# Substitutions in a nanobody modelled against a DUF6673 family protein

Target, a DUF6673 family protein from Eubacteriales: MAIIKINEVEFEYNALDAAAVEKTETAMDKVIAEASEIKADKSLKLSQAIRAICGTVFECFNALFGEGTDKKVFGESCDMGKALDAFGQLTNQIKTANAGIEVESIVQKYMPNRQQRRAGKK

Starting nanobody (VHH): QVQLVESGGGLVQSGDSLRLSCTASGRSISGFRLGWYRQAPGKRRELVADINFLGKTDYADSVKGRFTISRDNTKDTVYLQMNSLKPEDTAVYYCNAFSLSRLRNYWGKGTQVTVSS

The predicted pose of the binder on its target:
């Protein structure tokens, strides 16, 4: 269980919980796809691009941590610099939490395999 | 499956510049957070520079103003431009890629940078 802290707001993230990880994977896929579409859309005015990027980030936070999370983290602000900074903090802290998760190592700790038990008898 | 190959390391003198490259194969890097880490003998591996999937950069204090990270998604390559090199920059430099889609970290084998006085 990791604590993610963004702009004085704290969230719990369980990198070993399949539902939490799946929500995170889905939210990240959506941000990547939508941000790419916004970057490619040359018809947008700057204010439209700013609102769209912010909206993508706001929806990511709400999908991960519940409805209303964007208001807690960002208030009424629609500032692309702040939104992208918060997203960068989020992804960095998820990266750090997941860096300690190696499925094979964790399974071996709780359920050692046959070869590992035989090596220990040497 | 992502494979990372670093290049551009070598032996240089203090004040010189080097450019490191890291090319990914197996997957497009467009959805990756990319970074350069370094490890000097007897020290822990430390972050040098990081770039998110939209191109926002972050740097260790010790390299700010001297090093520049960049990415070229069309070539699946991340770069580290190292200017005004100092002997304390001597380390093995590792490329890191974190897939946002798979939540997995990938590492290169590293490239040696040695800066003589």
């Amino acid at each position: 269980m990791a604590i993610i802290k963004i702009n004085e707001v704290e969230f719990e993230y369980n990198a070993l919980d399949a539902a939490a990880v799946e929500k995170t994977e889905t939210a990240m896929d959506k941000v990547i796809a939508e941000a790419s579409e916004i970057k490619a859309d040359k018809s947008l005015k700057l204010s439209q691009a700013i609102r769209a990027i912010c909206g993508t980030v706001f929806e990511c936070f709400n999908a991960l941590f519940g409805e209303g999370t964007d208001k807690k983290v960002f208030g009424e602000s629609c500032d692309m610099g702040k939104a992208l900074d918060a997203f960068g903090q989020l992804t960095n802290q998820i990266k750090t939490a997941n860096a300690g998760i190696e499925v094979e190592s964790i399974v071996q700790k709780y359920m050692p395999n046959r070869q590992q038990r035989r090596a220990g008898k040497k | 499956q992502v494979q990372l190959v670093e290049s551009g390391g070598g032996l240089v003198q203090s004040g010189d510049s080097l450019r490191l490259s890291c090319t990914a194969s197996g997957r497009s890097i467009s959805g990756f957070r990319l970074g350069w880490y370094r490890q000097a003998p007897g020290k822990r591996r430390e972050l040098v520079a990081d770039i998110n999937f939209l191109g926002k950069t972050d740097y260790a204090d010790s390299v700010k103003g001297r090093f520049t990270i960049s990415r070229d998604n069309t070539k699946d390559t991340v770069y580290l431009q190292m200017n005004s090199l100092k002997p304390e920059d001597t380390a093995v430099y590792y490329c890191n890629a974190f897939s946002l889609s798979r939540l997995r970290n990938y590492w290169g084998k590293g490239t040696q940078v040695t800066v003589s006085s």

The site was largely helical, combining nonpolar target residues (V31, I32, A35, L84, F87, I94) with charged ones (E25, D29, D85, K95). The nanobody engaged it through all three CDRs and framework residue Y37. All structures and effects reported here were computed, and none was measured.

Numbering is sequential along each chain and follows no antibody scheme. Residues belong to the nanobody unless marked as the target's. Each variant was built on, and compared with, the current lead, initially the starting sequence.

## F53L/L54F/R102L/L103Y

F53L/L54F/R102L/L103Y was a large predicted loss for binding. In CDR2, F53 had rested on target V31, I32, A35 and F87, and L54 on target L84. In CDR3, L103 had packed against target T24 and E25, while R102 only grazed the latter. The variant could not be placed reliably, and no single substitution could be blamed.

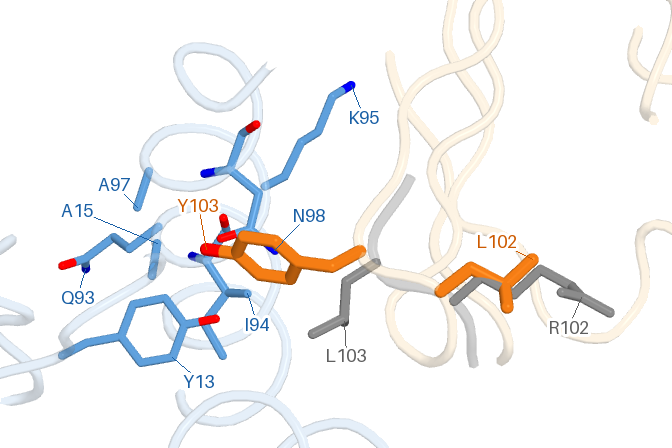
L103Y and R102L overlaid on the earlier pose near target Y13, I94, K95 and N98, with old side chains gray, new ones orange and target residues blue. In every panel, a dashed line is a polar contact in that particular model; the discussion ignores those that don't recur across predictions.

## K56H/D58N

Computationally, the binder carrying K56H/D58N bound far less favorably than the current lead. In CDR2, K56 had formed a salt bridge with target D85, whereas D58 had no stable contact. Histidine, shorter and mostly uncharged, is a poorer ionic partner, but no dependable pose emerged to show whether that mattered.

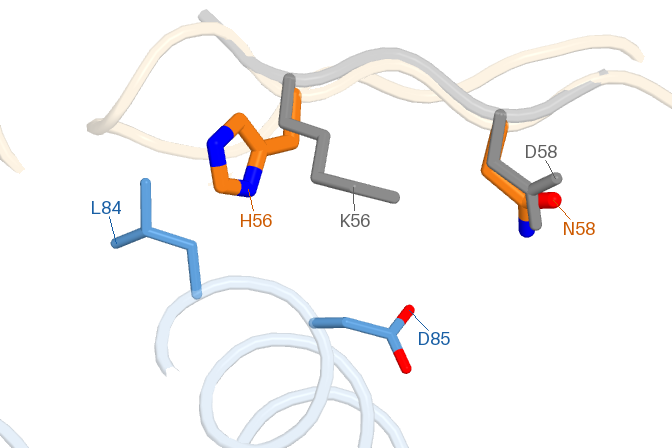
D58N and K56H overlaid on the earlier pose beside target L84 and D85.

## R33T

The R33T variant showed improved predicted binding and became the current lead. R33, in CDR1, had hydrogen-bonded to target T91 and the backbone of target G88, and packed against target N92. Threonine only brushed that asparagine, while K56 gained packing on target D85. The arginine may have cost more to accommodate, so near target K95, than its hydrogen bonds repaid.

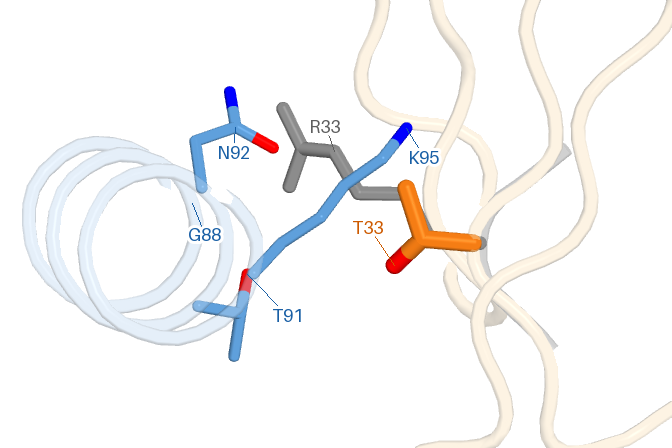
R33T with target G88, T91, N92 and K95.

## D50E/F53M

D50E/F53M was a large loss for modelled binding. The longer E50, in CDR2, gained a hydrogen bond to target N92 and a salt bridge with target K95. M53 kept target V31 and I32 but gave up target A35 and F87, the last now met by L54. In CDR3, L100 left target I32 and S101 lost its hydrogen bond to target D29, suggesting that the new polar contacts came with a poorer fit elsewhere.

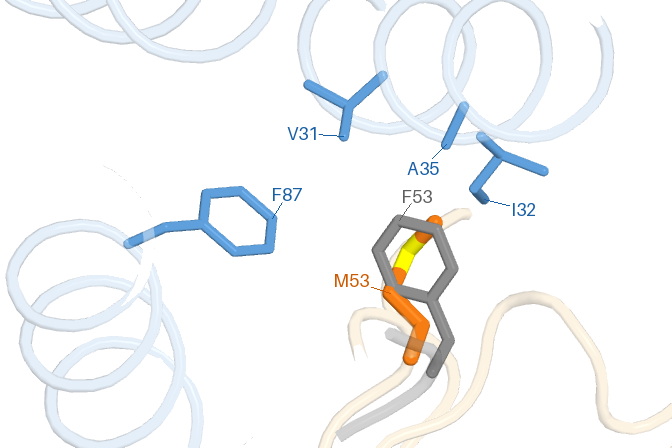
F53M with target V31, I32, A35 and F87.

## F53P/D58N

The binder carrying F53P/D58N was predicted to bind more favorably and replaced the current lead. P53 packed only on target I32, while neighboring L54 picked up target L84 and F87. N58 made no lasting contact, and L103 lost a backbone hydrogen bond to target N98. Proline restricts the backbone and may have positioned L54 well, although its effect was not separated from that of D58N.

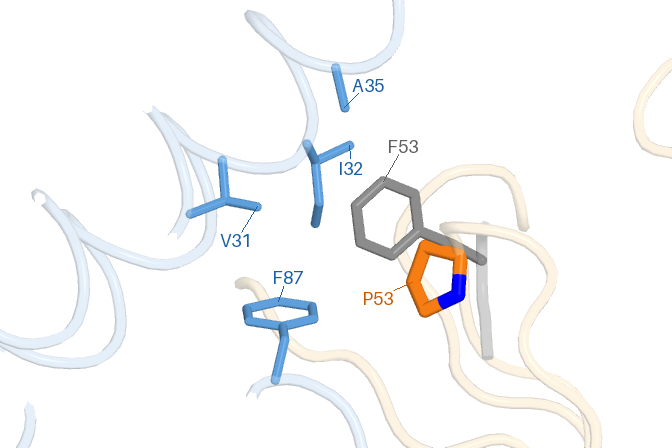
F53P with target V31, I32, A35 and F87.

## F98W

The F98W variant showed sharply reduced binding in the prediction, with no reliable pose. F98, in CDR3, had lain against target I94 and K95. Tryptophan is also aromatic, so the likely difficulty was fitting its larger ring system against the helix.

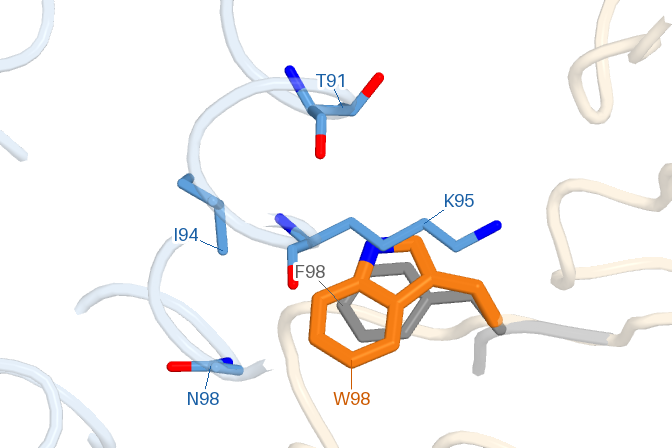
F98W overlaid on the earlier pose beside target T91, I94, K95 and N98.

## G55L/S101R

G55L/S101R was a computed loss for binding. Position 55, in CDR2, had no steady contact as either residue. S101 had hydrogen-bonded to target D29, but arginine only skimmed target E25 and D29, forming no salt bridge despite its complementary charge. Added Y37 packing on target K95 and a restored L103 backbone bond to target N98 did not compensate. Loss of the serine bond or of glycine's flexibility may have contributed.

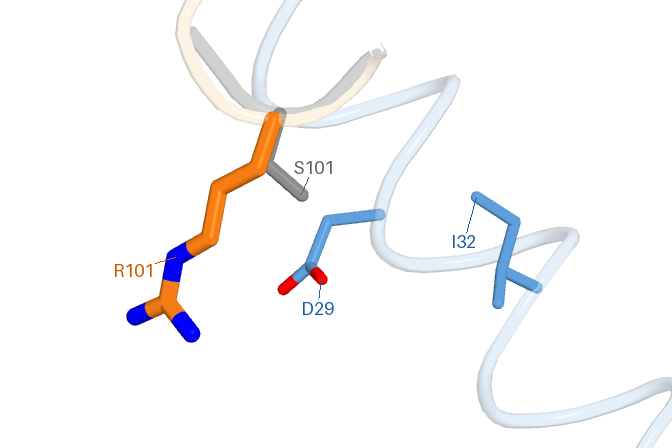
S101R with target D29 and I32.

## N96E/L100M

Computationally, the binder carrying N96E/L100M bound much less favorably than the current lead. In CDR3, N96 had hydrogen-bonded to target K95, and L100 had occupied a mostly nonpolar patch formed by target M28, I32, F87 and T91. Both replacements were chemically plausible for those partners, yet the pose became uncertain.

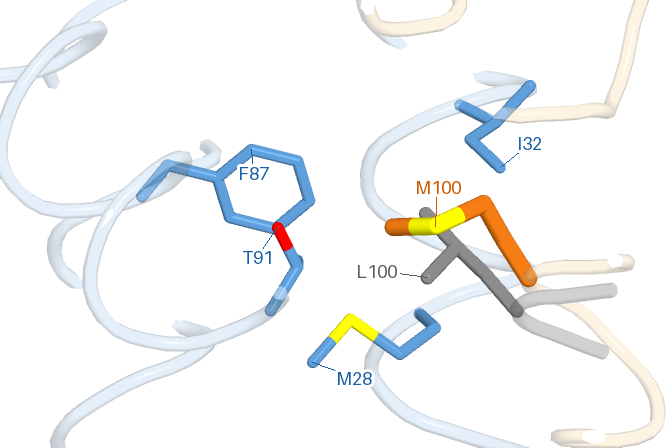
L100M with target M28, I32, F87 and T91.

## N96E/R104E

The N96E/R104E variant showed greatly reduced predicted binding and no trustworthy pose. R104, in CDR3, had made only glancing contact with target I101 and V103. A second failure involving N96E suggested that glutamate fitted poorly there despite the nearby target K95, though it was never tested alone.

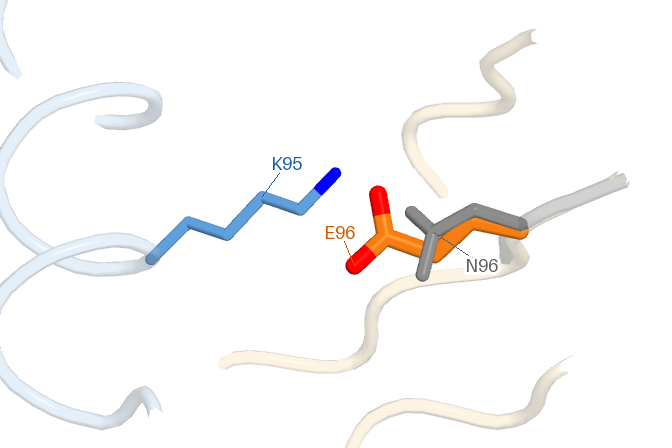
N96E overlaid on the earlier pose beside target K95.

## T33I/K56H

T33I/K56H was a predicted gain for binding and was carried forward. Where T33 had no stable contact, I33 packed on target T91 and K95, both of which offer nonpolar carbon surface. H56 traded the salt bridge with target D85 for a hydrogen bond and packed against target D85 and G88. N52 also gained a hydrogen bond to target T91, L54 reached target A35, and F98 reached target N98. K56H and D58N, unfavorable together earlier, now coexisted in the current lead, so their effect apparently depended on the surrounding sequence.

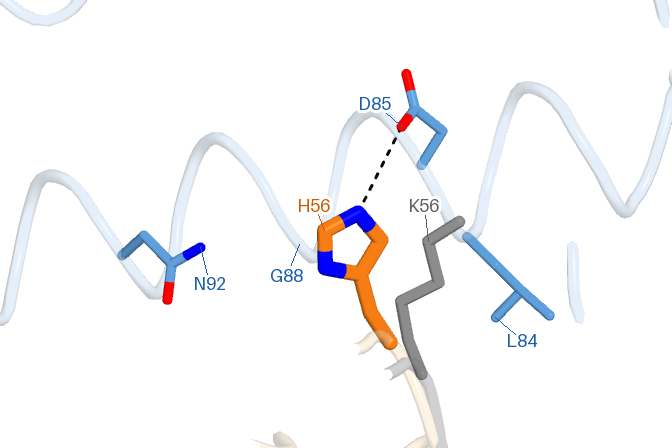
K56H with target L84, D85, G88 and N92.

## D50Y/S101Y

The binder carrying D50Y/S101Y was modelled as binding far less favorably, and its placement was unresolved. D50 had lain at the edge of contact with target N92 and K95, and S101 had hydrogen-bonded to target D29. Either tyrosine may have been too bulky for a position that had held a short polar side chain.

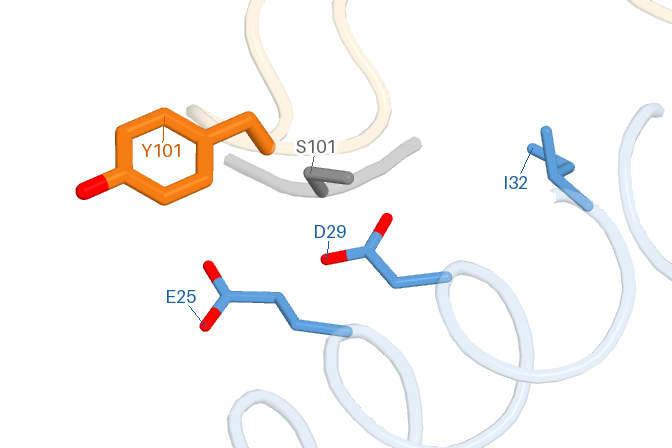
S101Y with target E25, D29 and I32.

## I29V/I33L/T57L/N105F

The I29V/I33L/T57L/N105F variant showed improved computed binding and became the current lead. V29 in CDR1 and L57 in CDR2, like their predecessors, had no steady contact, and L33 preserved the packing on target T91 and K95. In CDR3, N105 had only grazed target K95, whereas F105 covered target K95, N98 and A99. N58 gained packing on target N92, and N96 lost its hydrogen bond to target K95. The added aromatic surface was the most evident explanation, but it was not isolated.

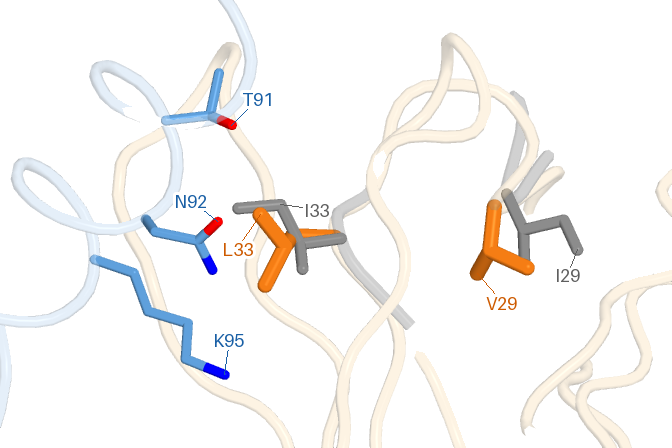
I33L and I29V with target T91, N92 and K95.

## L100F

L100F was a loss for predicted binding. Leucine had packed on target M28, I32 and T91, and phenylalanine exchanged target I32 for I94. The patch appeared to suit a branched aliphatic side chain better than a flat ring.

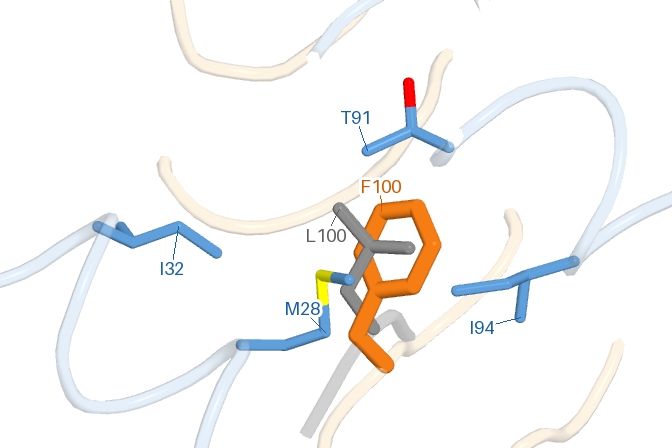
L100F with target M28, I32, T91 and I94.

## N96W/L103E

Computationally, the binder carrying N96W/L103E bound much less favorably than the current lead and had no well-defined pose. N96 had only lightly contacted target K95, while L103 had packed on target V21, T24 and E25. Glutamate would bring negative charge to a partly nonpolar, already acidic surface, and tryptophan could crowd position 96. Either might explain the result.

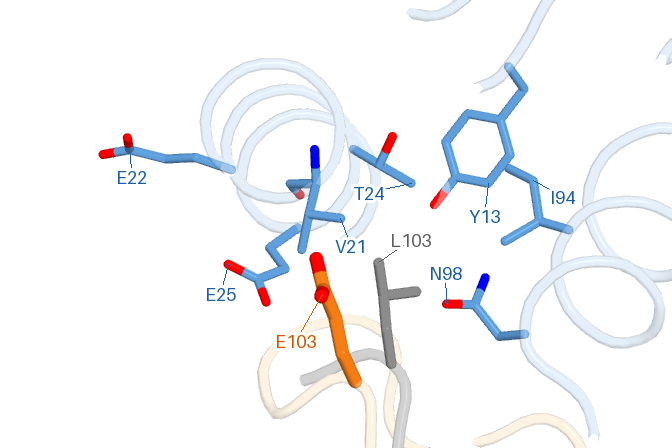
L103E overlaid on the earlier pose near target V21, E22, T24 and E25.

## L100M/F105D

The L100M/F105D variant showed reduced modelled binding. M100 kept the leucine's contacts and added target F87, but D105 gave up the packing on target K95, N98 and A99, only brushing the lysine. Hydrogen bonds formed from H56 to target D85 and from N96 to target K95, and S101 packed on target D29. However, D50 lost a salt bridge with target K95, N52 its bond to target T91, and L54 its contact with target L84. Removal of the ring at 105 seemed the likelier cause.

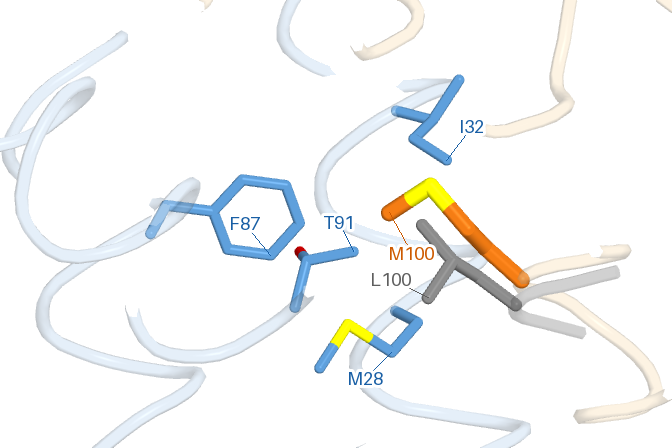
L100M with target M28, I32, F87 and T91.

## G31V/N52D/F98Q/R102Y

G31V/N52D/F98Q/R102Y was a large predicted loss for binding. G31 in CDR1 and R102 had been marginal contacts, near target I32 and E25 respectively. N52 had hydrogen-bonded to target T91, and F98 had packed on target I94, K95 and N98. Aspartate lacks asparagine's side-chain donor and glutamine lacks the ring, but without a credible pose the cause remained open.

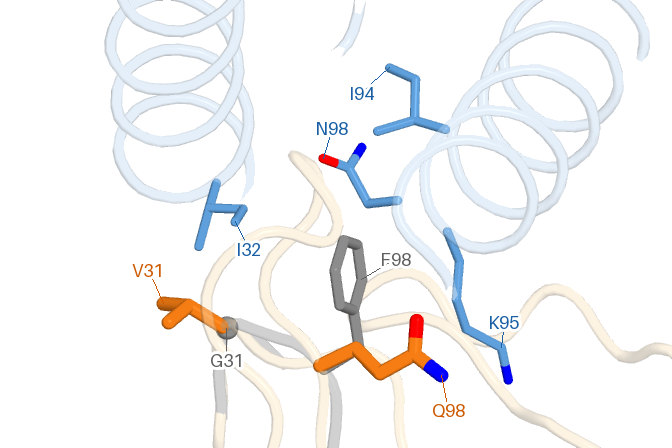
G31V and F98Q overlaid on the earlier pose beside target I32, I94, K95 and N98.

## D50Y/N58R

The binder carrying D50Y/N58R was predicted to bind far less favorably and could not be positioned with confidence. In the current lead, D50 hydrogen-bonded to target N92 and formed a salt bridge with target K95, while N58 packed on target N92. The pair added bulk and removed an acid while introducing a base, which probably suited the lysine's surroundings poorly.

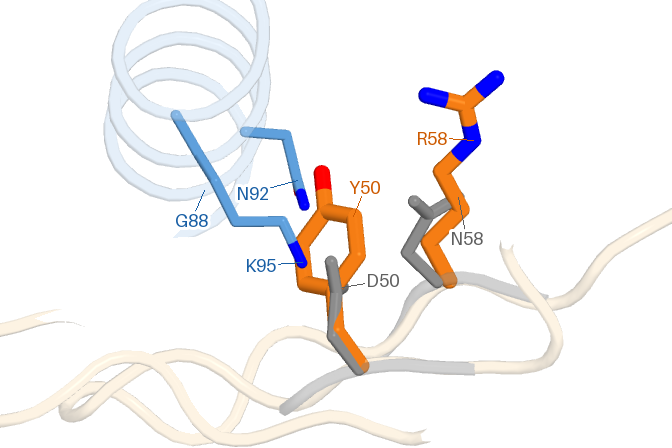
D50Y and N58R overlaid on the earlier pose beside target G88, N92 and K95.

## D50Q/F98N

The D50Q/F98N variant showed markedly reduced computed binding, again without a reliable pose. Neutral Q50 could not retain the salt bridge with target K95, and N98 offered little of the nonpolar surface that F98 had presented to target I94, K95 and N98. Disturbing two partners of the same lysine plausibly undermined the interface.

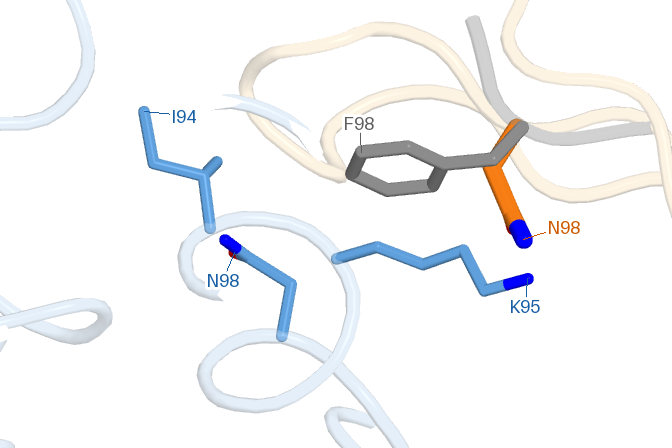
F98N overlaid on the earlier pose beside target I94, K95 and N98.

## Final design and target preferences

The best design overall carried I29V/R33L/F53P/K56H/T57L/D58N/N105F. Its predicted binding was far better than that of the starting nanobody, and its interface was modelled with confidence.

Final sequence: QVQLVESGGGLVQSGDSLRLSCTASGRSVSGFLLGWYRQAPGKRRELVADINPLGHLNYADSVKGRFTISRDNTKDTVYLQMNSLKPEDTAVYYCNAFSLSRLRFYWGKGTQVTVSS

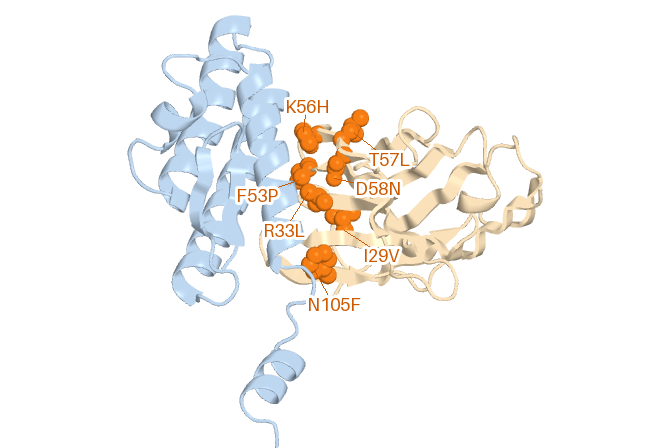
The whole final complex, with the target pale blue, the binder pale orange and side chains that differ from the start shown as orange spheres.

The predictions favored surrounding target K95 with both nonpolar and polar partners. An aliphatic residue at 33 and phenylalanines at 98 and 105 packed against it, Y37 supplied a hydrogen bond, and a short acid at 50 supplied a salt bridge while also bonding to target N92. Nearby, N52 hydrogen-bonded to target T91, and H56 and N58 rested on target G88 and N92.

Elsewhere, the predictions favored compact nonpolar side chains: P53 on target I32, L54 on target A35, L84 and F87, L100 on target M28, I32 and T91, and L103 on target V21, T24 and E25.

The clearest things to avoid, each supported by a single substitution, were arginine at 33, tryptophan at 98 and phenylalanine at 100. Every variant that replaced D50, N96, S101 or L103, or put a polar residue at 98, also fared worse, although each carried other substitutions. Overall, the predictions favored close-fitting nonpolar packing over extra charges chosen only to complement the target's.